Designing a minibinder against a Culicidae L27 domain-containing protein

The target is an L27 domain-containing protein from Culicidae.

Target sequence: MPVKKQEAHRALELLEDYHSRLSSPQDRALRSAIERVIRIFKSRLFQALLDIQEFYELTLLDDSKSIQQKTAETLLIASKWEQDNAVKANEANRIKQQEQQQQQQQLAIQQQQALEQEEEKPVPTILAETPSPSRYPGTRVTVV

Starting binder sequence: QKFARLFMRLQEAYQRGDREEIINTMAELMYEHAPGPGVPMSPEERKEIIKLFKEIFKEILDNQ

The predicted pose of the binder on its target:
Amino acid sequence: MPVKKQEAHRALELLEDYHSRLSSPQDRALRSAIERVIRIFKSRLFQALLDIQEFYELTLLDDSKSIQQKTAETLLIASKWEQDNAVKANEANRIKQQEQQQQQQQLAIQQQQALEQEEEKPVPTILAETPSPSRYPGTRVTVV
Amino acid sequence: QKFARLFMRLQEAYQRGDREEIINTMAELMYEHAPGPGVPMSPEERKEIIKLFKEIFKEILDNQ
């Protein structure tokens, strides 16, 4: 099983070589996209390359396998990739929901702090209730 | 379903000996596996990245 890592490292060399040739200002957007591809290569694209290469070598090139066996193995790797893709999509959605909840918490904290600052400079209800004595002539006069 | 279609296309291309379609399908599989999150890729960027993946798989197959 000699050379899957070597071929993956060669793929990275080709990516880096292509990136190094994109020096023109007109290539800035493509250069940035290639930089992103290079960054994620070891985490996701490296394993994809190994999976494709292993499937080709161990399933398709194996002349001892019937077409029915090759088809079963083809559908198996496809199912694995569909499952992996679904897991990554669910994780990304969970992270987005967590970030939205944190943003809502931060806004709620800012709104609570603004309300508390208004309450800390109170309209003194007690001072507004500092009584102006009401003089109601009818009430006090009739008590006698 | 996306990957079932692509992996079956790769098997069928191998069975008929269509080397260019083998390379095209491998490149498409690699692109579809990990479209990056973040900045969206334009159709032109997508074409160049797939072309680069084709060059990678062509070299890998040539070195077998």

Every effect reported here rests on how a structure prediction model rates the interface, so structures and outcomes alike are computed, not measured.

What do the substitutions A4K, A34G, P35L and E59I do to the starting binder? Together they are predicted to be neutral. In the binder's second helix, Leu35 reaches target Val37, Ile40 and Leu45, where proline has no steady contact, but Gly34 only grazes the surface. In the third helix, Ile59 gives up a salt bridge to target Arg10. Gains and losses may cancel. The parent sequence, meaning the best design so far, remains the starting one.

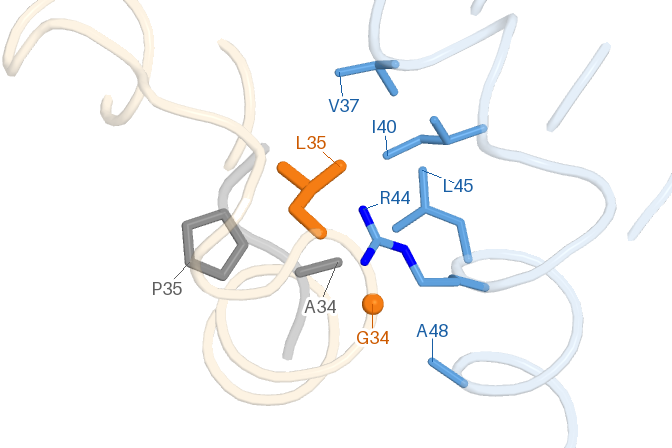
A34G and P35L near target Val37, Ile40, Arg44 and Leu45, with old side chains in gray, new ones in orange and target residues in blue. These views use one predicted model apiece and draw its polar contacts as dashes; some don't hold up in repeat predictions, and the text doesn't count them.

How does Y14H, in the first helix, fare alone? It comes out about level and is not kept. Tyrosine lies against target Tyr56, Leu60 and Leu61. The smaller histidine loses Leu61 but hydrogen-bonds to Tyr56 and the backbone of Leu60, which may compensate.

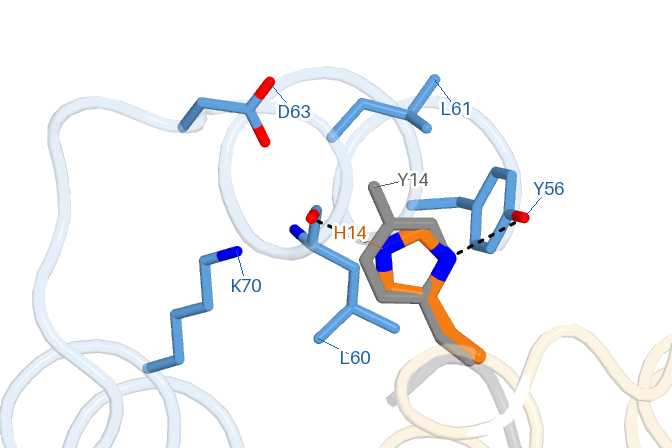
Y14H beside target Tyr56, Leu60 and Leu61.

What follows from combining F7V, E48F, L52M and E59D? The set is predicted to be deleterious. Binder Phe7, in the first helix, nestles among target Phe55, Ile77, Ala78 and Trp81; valine picks up Thr74 but loses Ile77 and Ala78. In the third helix, Phe48 and Met52 add hydrophobic contacts, and Asp59 preserves the salt bridge to target Arg10. Removing the ring at position 7 is a plausible cause, though it is not tested alone.

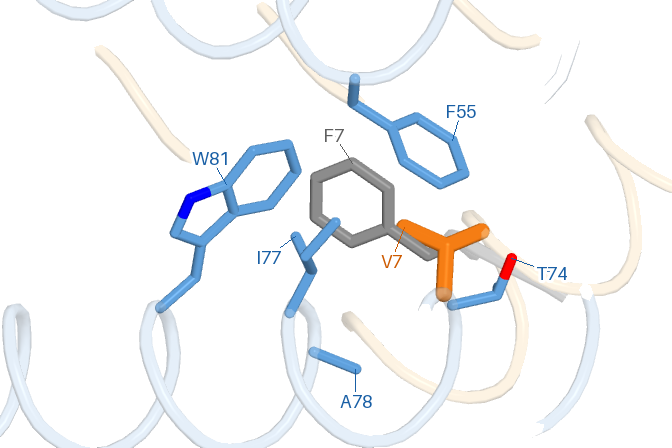
F7V among target Phe55, Thr74, Ile77, Ala78 and Trp81.

Where do F7M, L10V, A34R and E45Q leave the design? It falls far behind in the prediction. Binder Met7 retains the partners of phenylalanine, Arg34 still meets target Leu45, and binder position 45 has little contact to lose. Val10, however, no longer reaches target Leu60, and the binder shifts on the target. Shortening a hydrophobic side chain may unsettle the first helix, but these modest contact changes do not fully explain the drop.

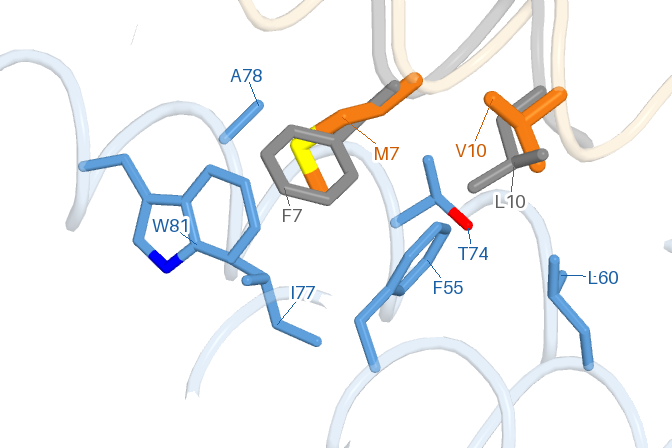
F7M and L10V with target Phe55, Leu60, Ile77 and Trp81.

What happens with H33R, P35I, L52F and F57W? This design comes out ahead in the prediction and becomes the parent sequence. In the second helix, Arg33 keeps histidine's contacts with target Ala48 and Trp81 and adds a salt bridge to Asp84, despite the nearby positive charge of Lys80. Binder Ile35 engages target Val37 and Phe41, which proline does not.

In the third helix, Phe52 extends beyond target Leu15 and Tyr18 to Ile34 and Ile38, while binder Trp57 adds target Gln53 to Leu49 and Ile52. Fuller coverage of hydrophobic surface and the new charge pair probably help, but no single substitution can take the credit.

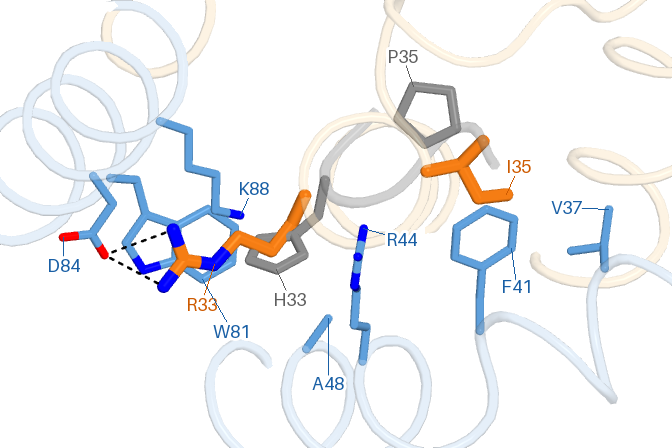
H33R and P35I with target Val37, Phe41, Ala48, Trp81 and Asp84.

How does this parent respond to Y14M, Q15F, I56F and W57D? The predicted effect is strongly deleterious. In the first helix, Met14 keeps the neighbours of tyrosine and Phe15 meets target Lys70. In the third, Phe56 loses isoleucine's hold on target Leu14 and Leu15, Asp57 loses all of tryptophan's contacts, and the binder moves. A short, charged side chain is a poor match for target Leu49 and Ile52, which likely contributes.

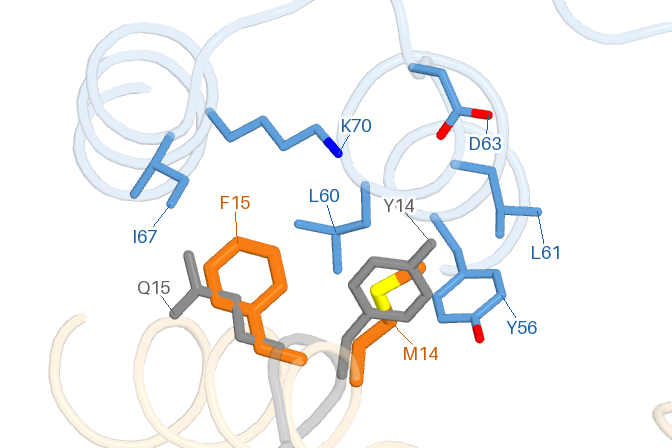
Y14M and Q15F near target Tyr56, Leu60, Ile67 and Lys70.

What is the effect of Q11H, in the first helix? It is predicted to be beneficial and joins the parent sequence. Like glutamine, histidine rests against target Leu60, Lys70 and Thr74 and hydrogen-bonds to Thr71, although the hydrogen bond to Thr74 disappears. Elsewhere, binder Phe52 gains target Arg21 and binder Ile60 gains target Leu14. A rigid polar ring may suit this partly polar site, but the local contacts give no clear reason for the gain.

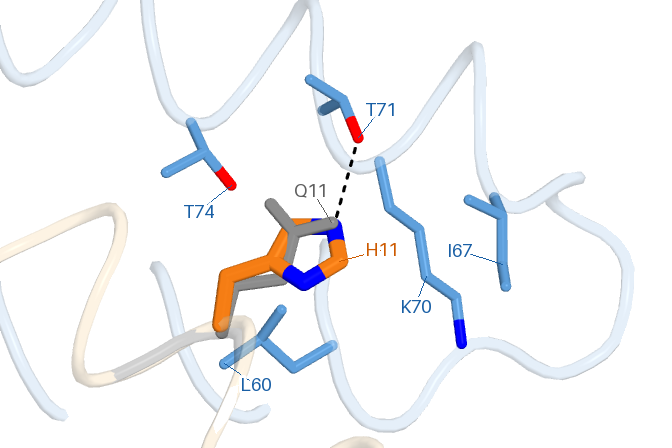
Q11H among target Leu60, Lys70, Thr71 and Thr74.

What does Y14H do in the current parent sequence? Here it comes out behind in the prediction. Histidine again loses target Leu61 and hydrogen-bonds to Tyr56 and the Leu60 backbone. In this parent, though, tyrosine already makes that backbone bond, so histidine may offer less in return for the lost packing. The same substitution can fare differently as the surrounding sequence changes.

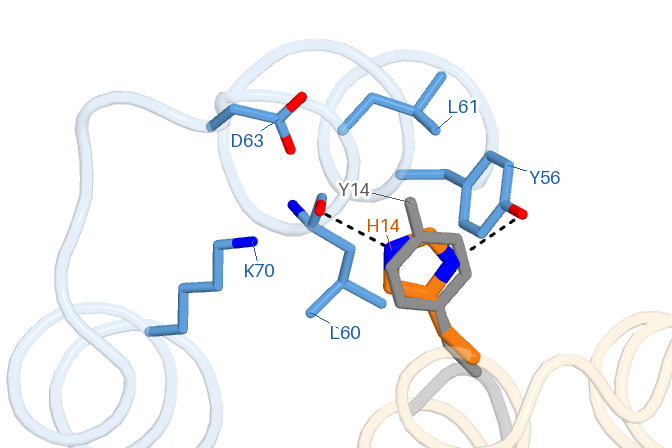
Y14H with target Tyr56, Leu60, Leu61 and Lys70.

How do L10Y, R33Y, A34V and E45R work out together? They are predicted to be severely deleterious. In the parent, binder Leu10 touches target Phe55 and Leu60, Arg33 pairs with target Asp84, Ala34 sits against target Arg44 and Leu45, and Glu45 meets target Leu30. The variant cannot be placed reliably, so its contacts are unknown. Crowding and removal of the charge at position 33 are possible causes.

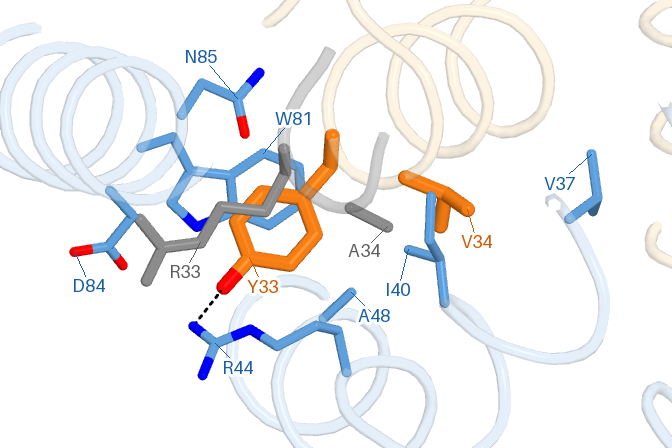
R33Y and A34V with target Arg44, Ala48, Trp81 and Asp84.

What about F3M, Q15P, R33N and A34I? The prediction puts this design far behind. Near the binder's amino terminus, Met3 loses target Asn85 while gaining Ala78. Binder Pro15 loses target Ile67, and proline also tends to disrupt helices. Asn33 cannot form the salt bridge to target Asp84. Binder Ile34 touches more of the target than alanine does, adding Phe41 and Ala48, yet this does not rescue the combination.

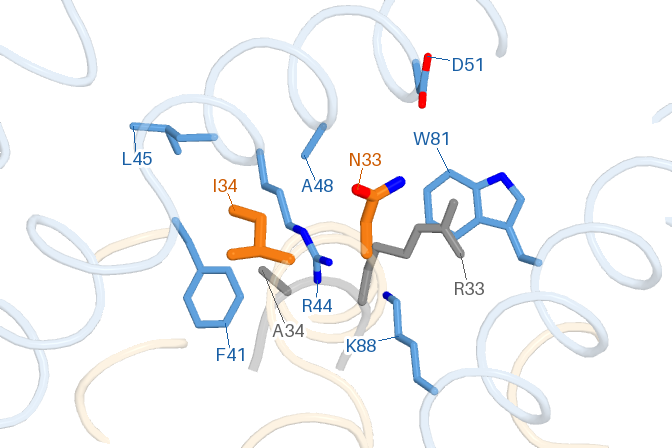
R33N and A34I near target Phe41, Arg44, Ala48, Trp81 and Lys88.

What does R33F do by itself? It is predicted to be deleterious. Phenylalanine stays against target Ala48 and Trp81 and adds Arg44 and Gln47, but forfeits the salt bridge to Asp84. Binder His11 and Leu29 also lose some packing. The result suggests that arginine's charge pair is worth more than the added ring contacts, even with the like charges of target Lys80 and Lys88 close by.

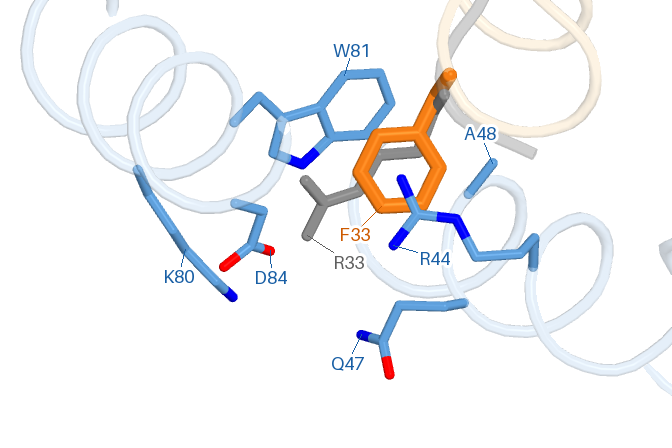
R33F among target Arg44, Gln47, Ala48, Trp81 and Asp84.

How does Q1S, at the binder's amino terminus, compare with the parent? It comes out behind in the prediction. Serine settles against target Glu82, which glutamine only brushes, but the backbone hydrogen bond from binder Ala4 to that glutamate is lost. Farther away, binder Phe52 loses target Arg21 and Ile38, while Arg33 gains a salt bridge to target Asp51. These scattered changes offer no simple explanation.

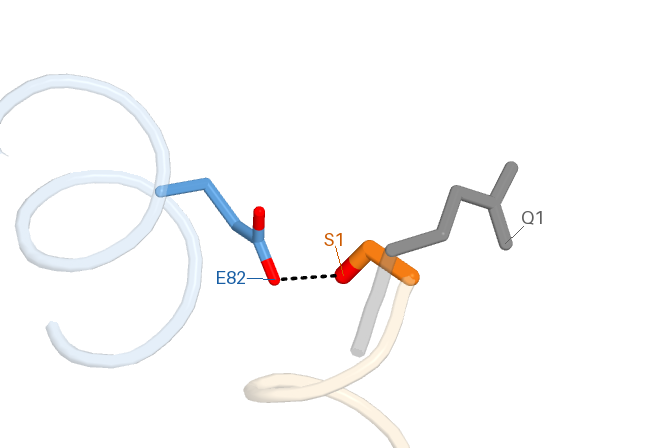
Q1S beside target Glu82.

What results from F3T, L10I, I22H and R33F? The combination is predicted to be highly deleterious. No trustworthy arrangement of the complex emerges, so only the old contacts can be read. Binder Phe3 lies against target Trp81, Glu82 and Asn85, and Leu10 against target Phe55 and Leu60, whereas Ile22 hardly reaches target Tyr56. R33F is already unfavorable alone, and altering the first helix's hydrophobic face may compound it.

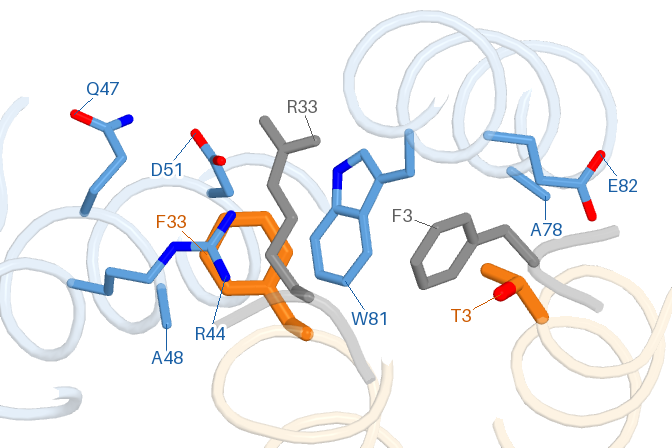
R33F and F3T with target Ala48, Ala78, Trp81 and Glu82.

What does Q64I do at the binder's carboxyl terminus? The prediction is neutral, and glutamine stays. A hydrogen bond to target Glu57 gives way to packing against Tyr56 and Glu57. This end of the chain appears to accept either kind of contact.

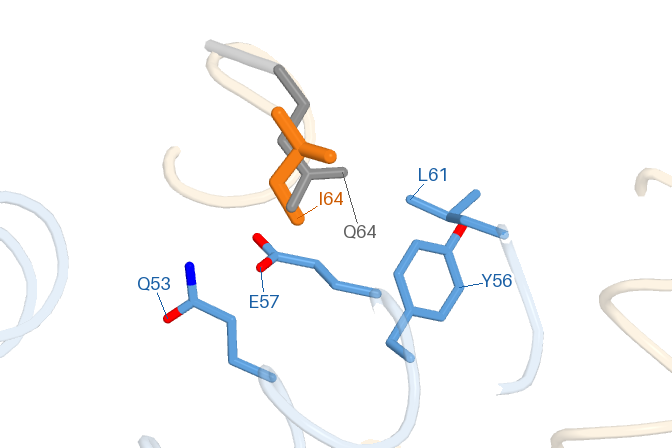
Q64I near target Tyr56 and Glu57.

How does the design fare with F7I, L10F, E45V and I56L? It lands behind the parent in the prediction. Binder Ile7 keeps target Phe55 and adds Thr74 but loses Ile77, Ala78 and Trp81. Phe10 leaves target Phe55 and Leu60 for Tyr56, Val45 loses target Leu30, and Leu56 trades target Leu14 and Leu15 for Val3, Glu7 and Leu49. The binder as a whole is displaced, suggesting that shape matters even when side chains remain hydrophobic.

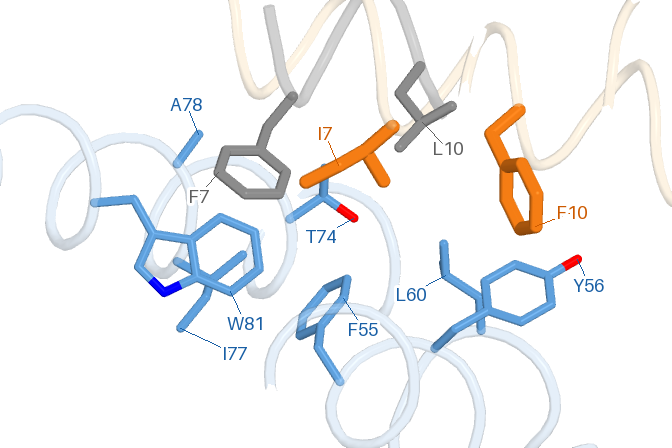
F7I and L10F with target Phe55, Tyr56, Leu60, Thr74 and Trp81.

What is the outcome of A34E, in the second helix? It is predicted to be strongly deleterious. Alanine fits against target Arg44 and Leu45; glutamate forms a salt bridge to Arg44 and touches Ala48, but leaves Leu45. Next door, binder Arg33 switches its salt bridge from target Asp84 to Asp51. The longer, charged side chain seems to disturb its surroundings by more than its own charge pair repays.

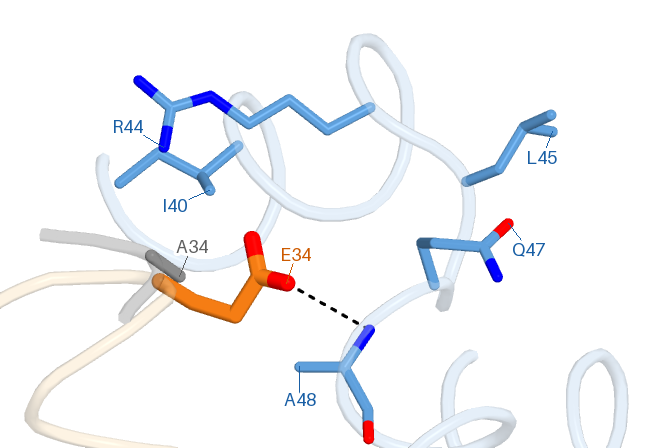
A34E beside target Arg44, Leu45 and Ala48.

What comes of A34G, F52L, E55I and W57F? This design trails far behind in the prediction. Binder Gly34 swaps alanine's packing for a backbone hydrogen bond to target Arg44, and Ile55 loses a faint contact with target Arg21. Leu52 retains only target Tyr18, Phe57 loses target Gln53, and binder Ile35 comes away from target Val37 and Phe41. This fits a role for the larger rings at 52 and 57, though flexible glycine may also loosen the second helix.

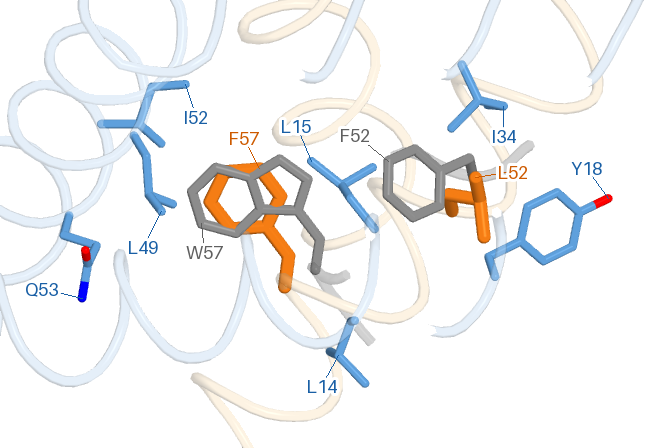
F52L and W57F with target Leu15, Tyr18, Leu49, Ile52 and Gln53.

The best design overall carries Q11H, H33R, P35I, L52F and F57W. It comes out ahead of the starting binder, and its interface is predicted with confidence.

Final binder sequence: QKFARLFMRLHEAYQRGDREEIINTMAELMYERAIGPGVPMSPEERKEIIKFFKEIWKEILDNQ

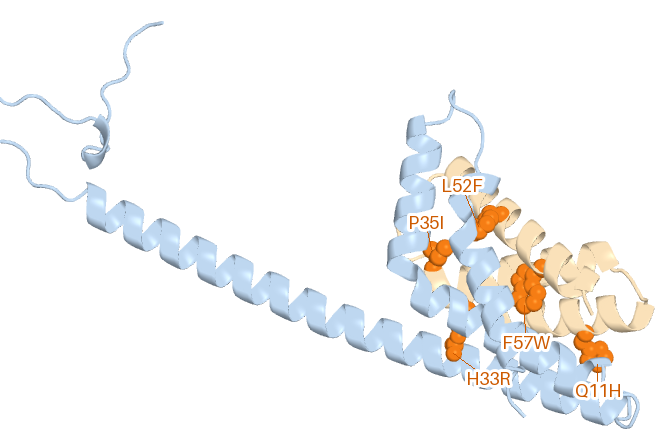
The whole final complex, with the target in pale blue, the binder in pale orange and side chains that differ from the start as orange spheres.

What, then, does this target want from a binder? In the first helix, the predictions favor keeping Phe3 and Phe7 against target Trp81 and Leu10 against target Phe55 and Leu60, although these positions change only in groups. Single substitutions support His11 beside target Thr71, Tyr14 reaching target Leu61, and glutamine over serine at position 1. In the second helix, they support Arg33 paired with target Asp84 and a small Ala34 beside target Leu45. Grouped changes point to hydrophobic Ile35 near target Val37 and Phe41 and, in the third helix, to large aromatics at 52 and 57, with Ile56 against target Leu14 and Leu15.

The predictions disfavor designs that remove the ring at binder position 7, reshape Leu10, replace Arg33 with an uncharged residue, enlarge position 34 or put aspartate at 57. A new contact appears most useful when it leaves the existing hydrophobic packing and charge pairs in place.